Designing a minibinder against a Streptomyces response regulator receiver domain

The starting design is a 94-residue helical minibinder that rests its first and third helices against a response regulator receiver domain-containing protein from Streptomyces.

Target sequence: MTAVPGPITVVIADDERTVRESLALILEAQPDLEVVATAADGETALRTCTELRPDVALLDVRMPGRDGLWVLAALAGRGLVGPGPGAVQVLMLTTFDHARYQADAVAHGARGVLLKSLPWEELVAQVRAAHGARHRG

Starting design: DEEEEEREELLAELKMVLPWIREFMKSLDDDDDDDDLEEAEEMFDEAEEIVNDGGDDGDLSIDELREVREKLRDAYKELKRVLKRRRARRRRRQ

The two are predicted to dock like this:
């Protein structure tokens, strides 16, 4: 029993309840994934990711008040994002494909920026890939 | 104005989410299906029809879009219940 790895843990942050619940529904259906928390705003997302240290965080770019890029920057400033074991792998979610969001997210250590229009299978694949890309050093 | 911006953003998010859930629900069809998805599908169909009927020309008010959001919330609750029961059933068969 001690050699069996646990599921990939995920936190979802999106202010739109329907999107947040859709992501959770799809991800929780996957046998290798576990949604350990959801957050409706940036402050909650920051606190939750800091406390739970999920394998992957899905952060909506646009949230009222403290948005997803603010959360990412705050996690990076706390040393919680980046290569290495235990680091949170951040994937930003957006409705629009703006190169500026991609550059800002990568500059703060996100694994990438995903369009919310991706097929759900690709979204799941990207979560798995973000986890697998963690440096095991 | 702020209400029109909220309306446009909500409409865009709903139009984005609806295909996700439609395709996801298609993936849940299996040979052990005893119509356990029927109610969730009906709830989803209602929400999808509202957006598809009015979305192309901007006829949907913010109140109508909020109604769609509520219908989707109900559908999601039903889908979560079905998935939880399917997971429990699968464990018992092992």
């Amino acid at each position: 029993m001690t050699a069996v790895p646990g599921p990939i843990t995920v936190v979802i942050a999106d202010d739109e309840r329907t999107v947040r619940e859709s992501l959770a529904l799809i991800l929780e259906a996957q046998p290798d994934l576990e949604v350990v928390a959801t957050a409706a705003d940036g402050e909650t997302a920051l606190r939750t990711c800091t406390e739970l240290r999920p394998d992957v965080a899905l952060l909506d770019v646009r949230m009222p008040g403290r948005d997803g890029l603010w959360v990412l920057a705050a996690l990076a400033g706390r040393g919680l994002v980046g290569p290495g074991p235990g680091a949170v792998q951040v994937l930003m979610l957006t409705t629009f494909d703006h190169a500026r969001y991609q550059a800002d997210a990568v500059a703060h250590g996100a694994r990438g920026v995903l369009l919310k229009s991706l097929p759900w299978e690709e979204l799941v694949a990207q979560v798995r890939a973000a986890h697998g890309a963690r440096h095991r050093g | 104005d702020e209400e029109e911006e909220e309306r446009e953003e909500l409409l865009a998010e709903l139009k984005m989410v609806l295909p996700w859930i439609r395709e996801f629900m298609k993936s849940l069809d299996d040979d052990d299906d005893d119509d356990d998805l029927e109610e969730a599908e009906e709830m989803f169909d209602e929400a999808e029809e509202i957006v598809n009927d009015g979305g192309d020309d901007g006829d949907l008010s913010i109140d109508e879009l909020r109604e769609v959001r509520e219908k989707l919330r109900d559908a999601y609750k039903e889908l979560k219940r079905v998935l939880k029961r399917r997971r429990a059933r699968r464990r018992r068969r092992q």

From binder helix 1, V17, W20, I21 and F24 lie along the target helix running from R17 to A29, while M16, W20, F24 and S27 reach the target's K116 to W120 stretch. Binder helix 3 sets L72, Y76, L79 and L83 against that same target helix.

All structures and binding outcomes here come from computation, not measurement. Each design is made from the template, meaning the best design so far, and is compared with it. Edits are always in the binder, and target residues are labelled as such.

1. Q: V17 touches target V19, and F24 nestles among target L25, I26, A29 and W120. What verdict would you give V17L with F24Y for binding the target? A: Strongly unfavourable; predicted binding drops sharply, and the template stays. No reliable bound arrangement emerges. A longer side chain at 17 may crowd the interface, or the tyrosine hydroxyl may suit its oily surroundings poorly, but the two edits cannot be separated.

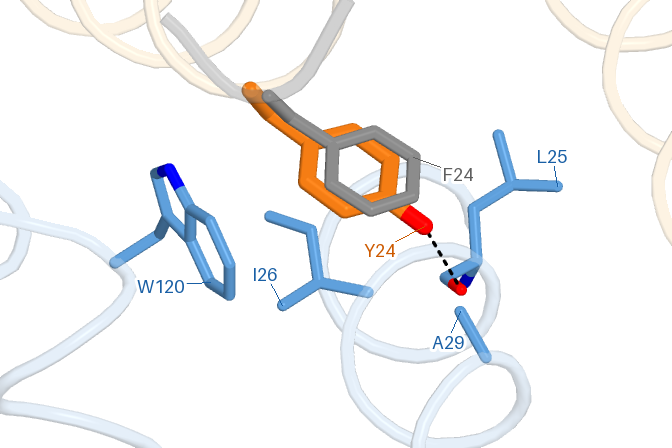
F24Y is shown with target L25, I26, A29 and W120, with the old side chain gray, the new one orange and target residues blue, as in all the close-ups. Each close-up shows one of several predicted models, with close polar atoms joined by dashes; the text follows the consensus of the predictions, so the two can differ.

2. Q: A12, in helix 1, makes no consistent contact with the target. Assuming the A12R design were built, would it beat the template at binding? A: Most likely yes, by prediction, and it becomes the template. The arginine makes no consistent contact either, so the contacts leave the gain unexplained.

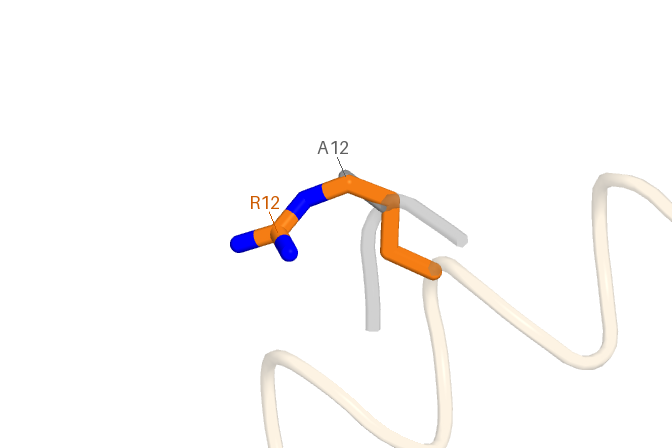
A12R is shown with no target residue close enough to draw.

3. Q: In this template, R69 of helix 3 only grazes target T18. Where does R69V land relative to the template? A: On par in predicted binding, so it is not kept. Valine sits more firmly against target T18, but that small nonpolar contact apparently offers no net advantage.

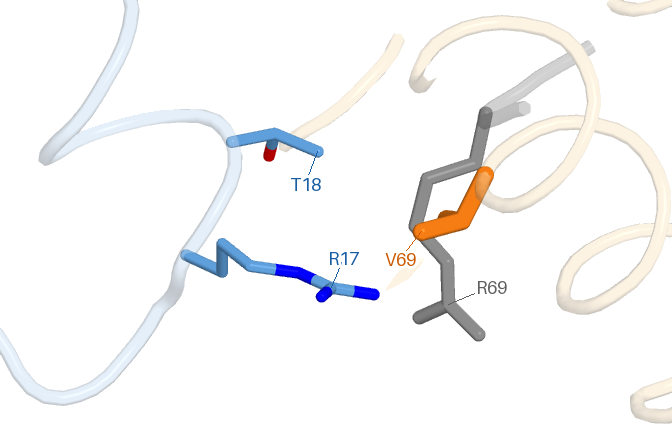
R69V is shown with target R17 and T18.

4. Q: E23, in helix 1, brushes target W120. How would you judge E23D for binding? A: Neutral; predicted binding is flat, and the template stands. Aspartate also just brushes the ring, while binder W20 gains a hydrogen bond to the backbone of target K116. Shortening the acid probably leaves its relationship with the tryptophan much the same.

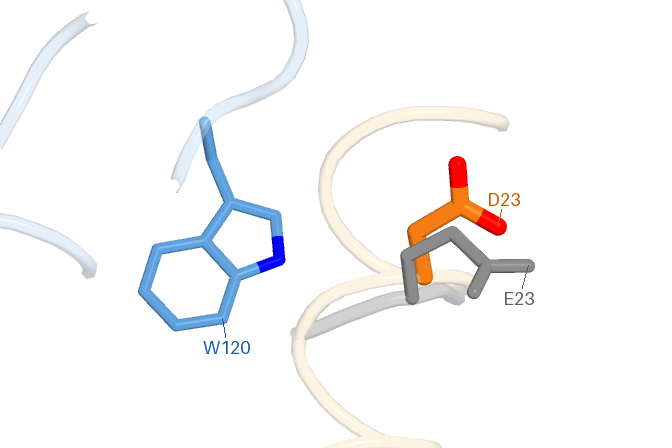
E23D is shown with target W120.

5. Q: E23 lightly touches target W120, and R87 of helix 3 lightly touches target E28. Would a design with E23Y and R87M outdo the template? A: Probably not; it is predicted to fall short and is dropped. Y23 lies against target W120 and E121 and hydrogen-bonds to the latter, and M87 meets target A29. However, binder E13 loses its contact and backbone hydrogen bond with target T18. Gains at one end of the interface may come at the other end's expense, though neither edit can be singled out.

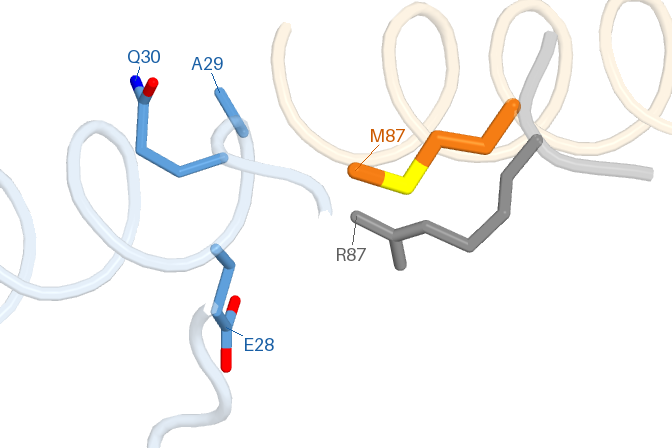
R87M is shown with target E28, A29 and Q30.

6. Q: F24 fills the patch formed by target L25, I26, A29 and W120, while L72 of helix 3 skims target T18. Where does F24I with L72S land? A: Far below the template in predicted binding, so it is discarded. The binder finds no dependable placement. Isoleucine lacks the broad ring of phenylalanine, and serine removes a nonpolar side chain that may support the helices. Both designs that replace F24 lose their placement, which suggests it is an anchor, although each carries a second edit.

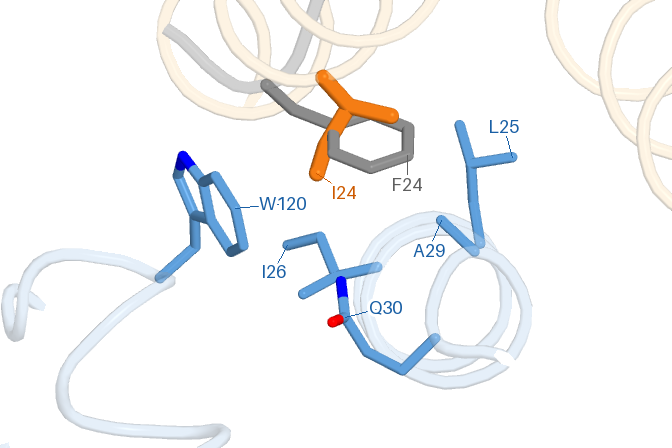
F24I is shown with target L25, I26, A29, Q30 and W120.

7. Q: L72 makes glancing contact with target T18, and L79, further along helix 3, rests on target L25. What is your verdict on L72E with L79M? A: Unfavourable; predicted binding goes down, and the template holds. M79 still meets target L25. E72 touches target T18 and hydrogen-bonds to target S22, but it also comes close to target E21. Repulsion between those acids is a plausible cost, as is the loss of binder E13's hydrogen bonds to target T18.

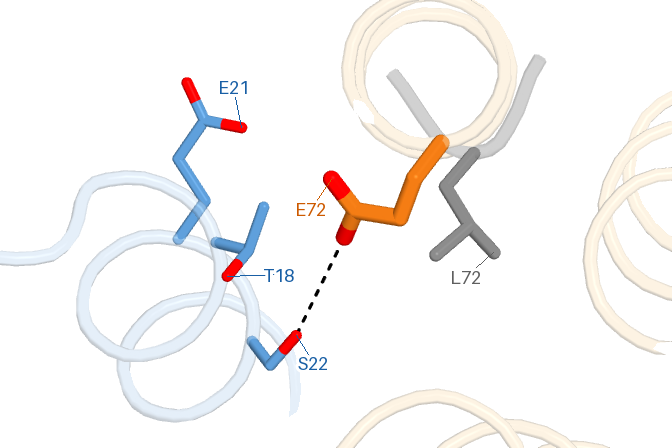
L72E is shown with target T18, E21 and S22.

8. Q: M16, in helix 1, leans on target K116. If M16I were built, would it bind better than the template? A: The prediction says yes, and it is the new template. Isoleucine keeps the same partner, while binder E13 loses a hydrogen bond to the backbone of target T18. No new contact explains the gain, though a stiffer nonpolar side chain may sit more steadily against the lysine's hydrocarbon stem.

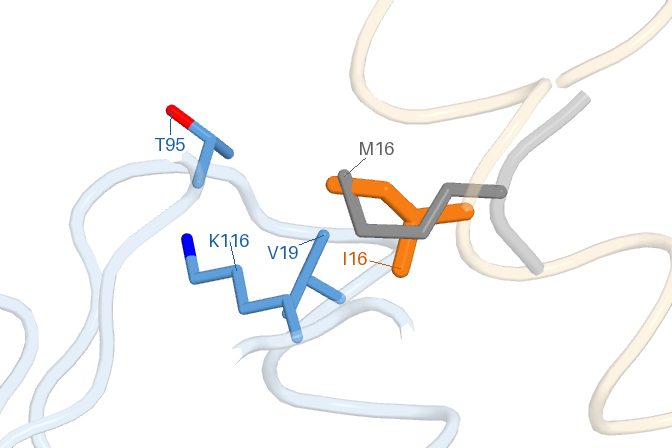
M16I is shown with target V19, T95 and K116.

9. Q: L14, in helix 1, only just reaches target T18. Where does L14I stand against the template? A: Level in predicted binding, and it is not adopted. Isoleucine has no lasting target contact, and the salt bridge from binder E70 to target R17 disappears. Neither interaction seems to count for much here.

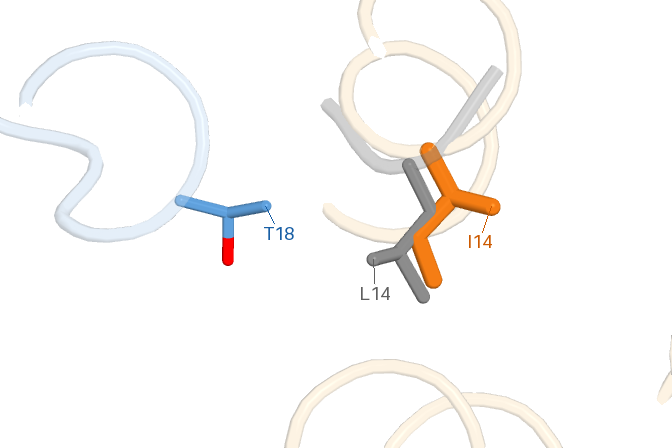
L14I is shown with target T18.

10. Q: V17 now sits against target T18, V19 and S22. What verdict does V17T earn? A: Unfavourable; predicted binding falls, and valine stays. Threonine has nearly the same shape and keeps the same neighbours, but swaps a methyl for a hydroxyl. The likely cost is a polar group tucked beside target V19 with no hydrogen bond to the target in return. Binder E9 also comes near the like charge of target D15.

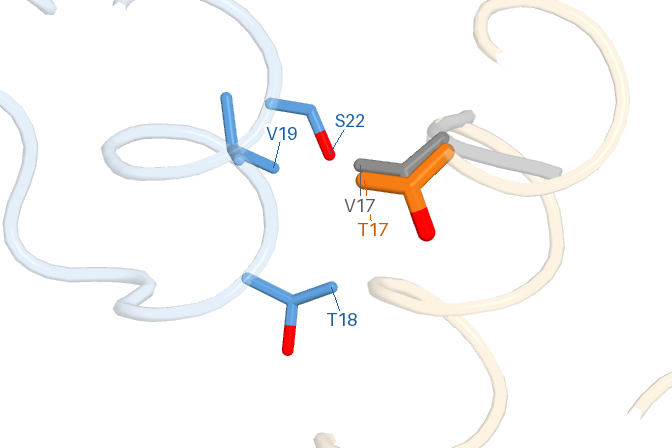
V17T is shown with target T18, V19 and S22.

11. Q: E13, in helix 1, touches target V19 and E16, with its negative charge close to that of E16. Would E13W beat the template? A: Probably not; it is predicted to bind less well and is set aside. Tryptophan keeps both contacts, removes the repulsion and hydrogen-bonds to target E16, so its contacts do not explain the decline. The ring may be too bulky here. The bridge from binder E70 to target R17 goes too, but it also went with the neutral L14I.

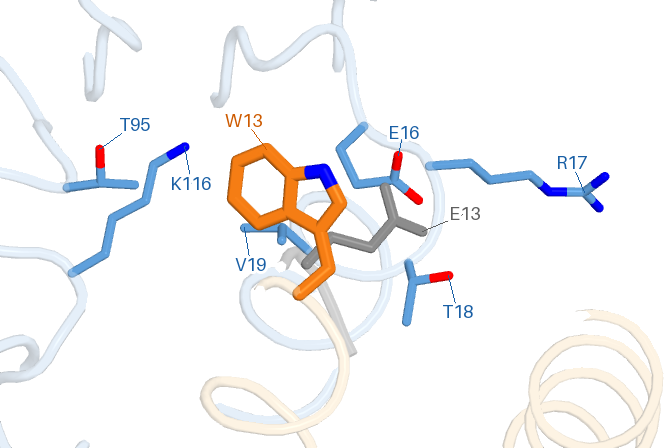
E13W is shown with target E16, R17, T18, V19, T95 and K116.

12. Q: I21, in helix 1, fits against target S22 and I26. Where does I21L land? A: Below the template in predicted binding, so isoleucine remains. Leucine loses target I26 and merely skims target S22 and L25. The two side chains are equally large and similarly oily, so the position of the branch probably decides the fit.

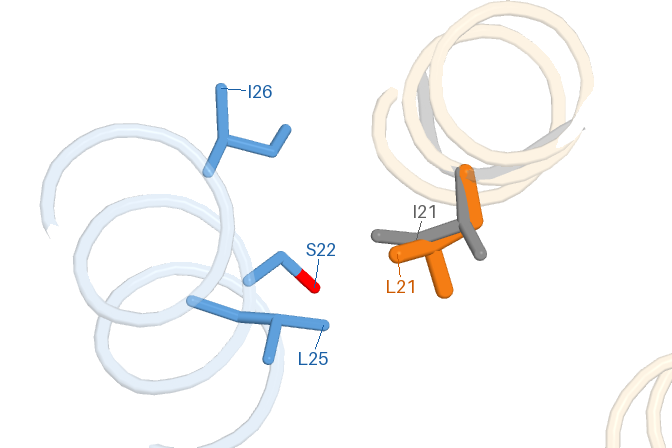
I21L is shown with target S22, L25 and I26.

13. Q: E9, early in helix 1, has no regular target partner, and E23 grazes target W120. How do you rate E9Y with E23G? A: Favourable; predicted binding goes up, and both edits enter the template. Y9 lies against target D15 and R62 and hydrogen-bonds to D15, while the backbone of G23 hydrogen-bonds to target W120. Binder W20 bonds to the backbone of target K116, and binder E13 forms a salt bridge with that lysine, though it also nears target D14. Tyrosine probably extends the interface and glycine may allow a closer approach, but their shares of the gain are unknown.

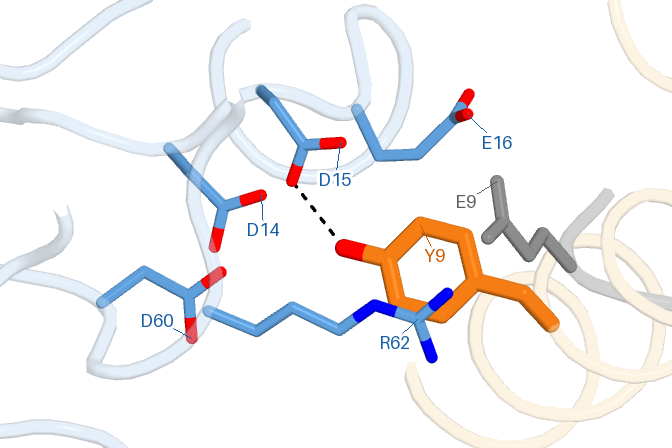
E9Y is shown with target D14, D15, E16, D60 and R62.

14. Q: Y76, in helix 3, covers target T18, E21, S22 and L25 and hydrogen-bonds to S22. Assuming Y76R were built, would it surpass the template? A: Probably not; they are predicted to be even, and tyrosine stays. Arginine still lies along target E21, S22 and L25 and adds a salt bridge to E21. It also gives up the hydrogen bond and approaches the positive target R17, so gains and losses plausibly cancel.

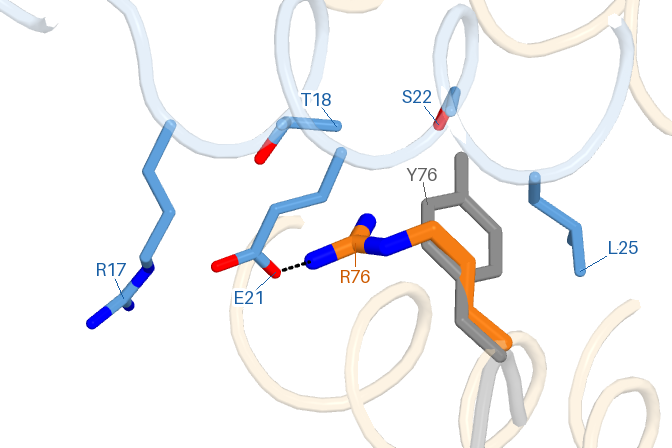
Y76R is shown with target R17, T18, E21, S22 and L25.

15. Q: R69 now forms a salt bridge with target E16 and rests against the like-charged target R17. Where does R69Q fall? A: On par by prediction, leaving the template unchanged. Glutamine hydrogen-bonds to target E16 and T18, shedding both the attraction and the repulsion. Since valine was also neutral here, this position appears tolerant.

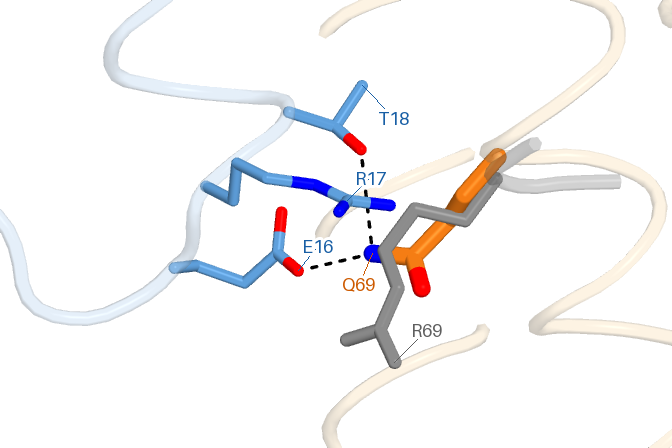
R69Q is shown with target E16, R17 and T18.

16. Q: E13 touches target E16 and V19 and bridges to target K116, close to the acidic target D14. E70, in helix 3, bridges to target R17. What verdict would you give E13Q with E70D? A: Favourable; predicted binding rises, and the pair is carried forward. Q13 keeps the same snug contacts and hydrogen-bonds to target K116, while D70 preserves the bridge to target R17. Binder Y76 shifts its hydrogen bond from target S22 to T18. Relief of repulsion from target D14 is a likely benefit, though this design alone cannot assign credit.

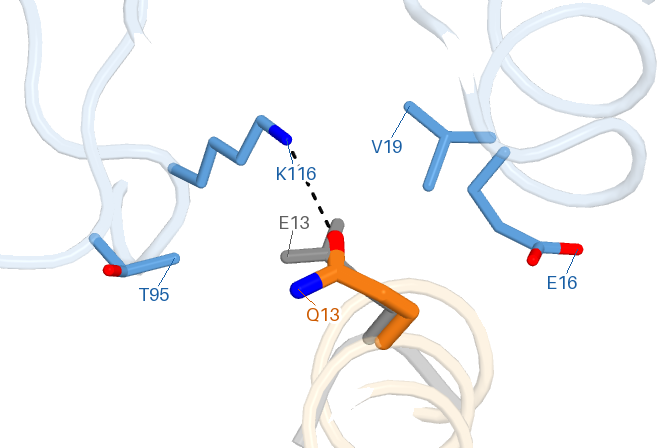
E13Q is shown with target E16, V19, T95 and K116.

17. Q: Q13 contacts target E16 and V19 and hydrogen-bonds to target K116. Would Q13E, with D70 left in place, beat the template? A: Very unlikely; it is predicted to fall far short, and glutamine stays. The salt bridge to target K116 returns, along with the like charge near target D14. Binder Y9 loses target R62, G23 loses its bond to target W120, and R69 loses its bridge to target E16. This single edit shows that position 13 matters in this template, probably because an acid is unwelcome among the target's own acids.

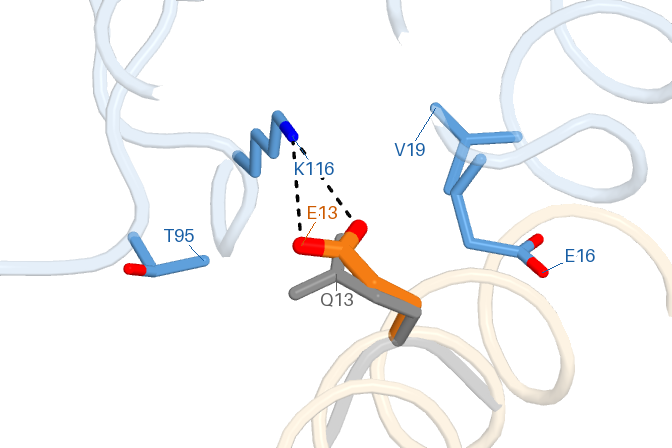
Q13E is shown with target E16, V19, T95 and K116.

18. Q: K15, in helix 1, has no sustained contact with the target. Where does K15R land? A: Level with the template in predicted binding, and it is not kept. Arginine stays clear of the target too and carries the same charge, so presumably little changes at the interface.

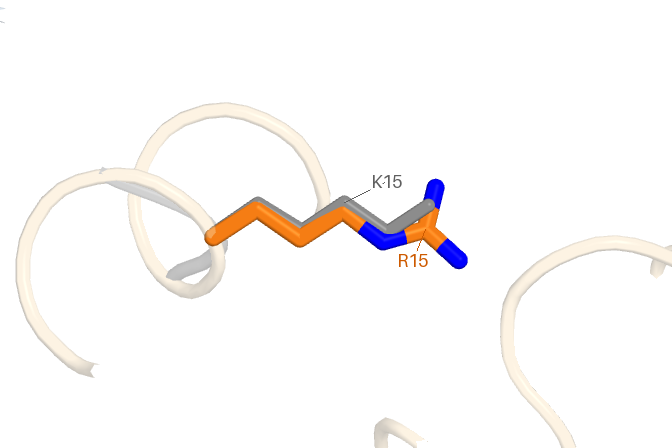
K15R is shown with no target residue near enough to draw.

19. Q: R12 now rests on target T95, and V17 on target T18, V19 and S22. What is your verdict on R12P with V17F? A: Strongly unfavourable; predicted binding falls a long way, and both edits are rejected. P12 loses target T95, while F17 leaves target T18 and reaches target K116. Binder W20 loses target V19, and Y9 loses target R62. Proline may distort helix 1 and phenylalanine may crowd W20, so either or both could be responsible.

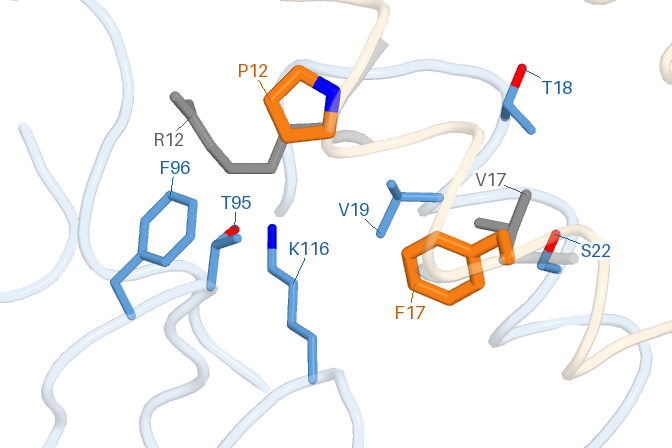
V17F and R12P are shown with target T18, V19, S22, T95, F96 and K116.

The best design overall is design 16, which carries E9Y, A12R, E13Q, M16I, E23G and E70D. Its modelled interface is confident, and it is predicted to bind far better than the starting design.

Final design: DEEEEEREYLLRQLKIVLPWIRGFMKSLDDDDDDDDLEEAEEMFDEAEEIVNDGGDDGDLSIDELREVRDKLRDAYKELKRVLKRRRARRRRRQ

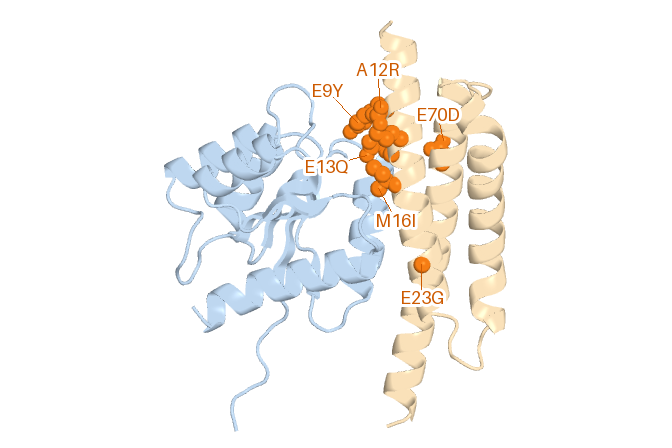
The whole final complex is shown with the target pale blue, the binder pale orange and the side chains that differ from the start as orange spheres.

The predictions favour a closely fitted nonpolar face on binder helix 1. That means valine at 17 against target V19, isoleucine at 21 against target I26, isoleucine at 16 against target K116, and phenylalanine at 24 among target L25, I26, A29 and W120. W20, which is never edited, sits at the centre, touching target V19, L23, K116, W120 and L123 and hydrogen-bonding to the backbone of target K116 and L118.

Beside the target's acidic D14 to E16 stretch, they favour an uncharged, modestly sized hydrogen-bonding side chain, glutamine, at binder position 13. Arginine is preferred to alanine at 12, and tyrosine at 9 and glycine at 23 are favoured as a pair. Helix 3 supplies L79 and K80 against target L25 and an acid at 70 facing target R17, and it tolerates some variation at 69 and 76.

The predictions argue against an acid or a bulky ring at binder position 13, a hydroxyl at 17 and leucine at 21. Less certainly, because these edits come in pairs, they also discourage replacing F24, enlarging V17, putting proline in helix 1 or placing an acid at 72 beside target E21.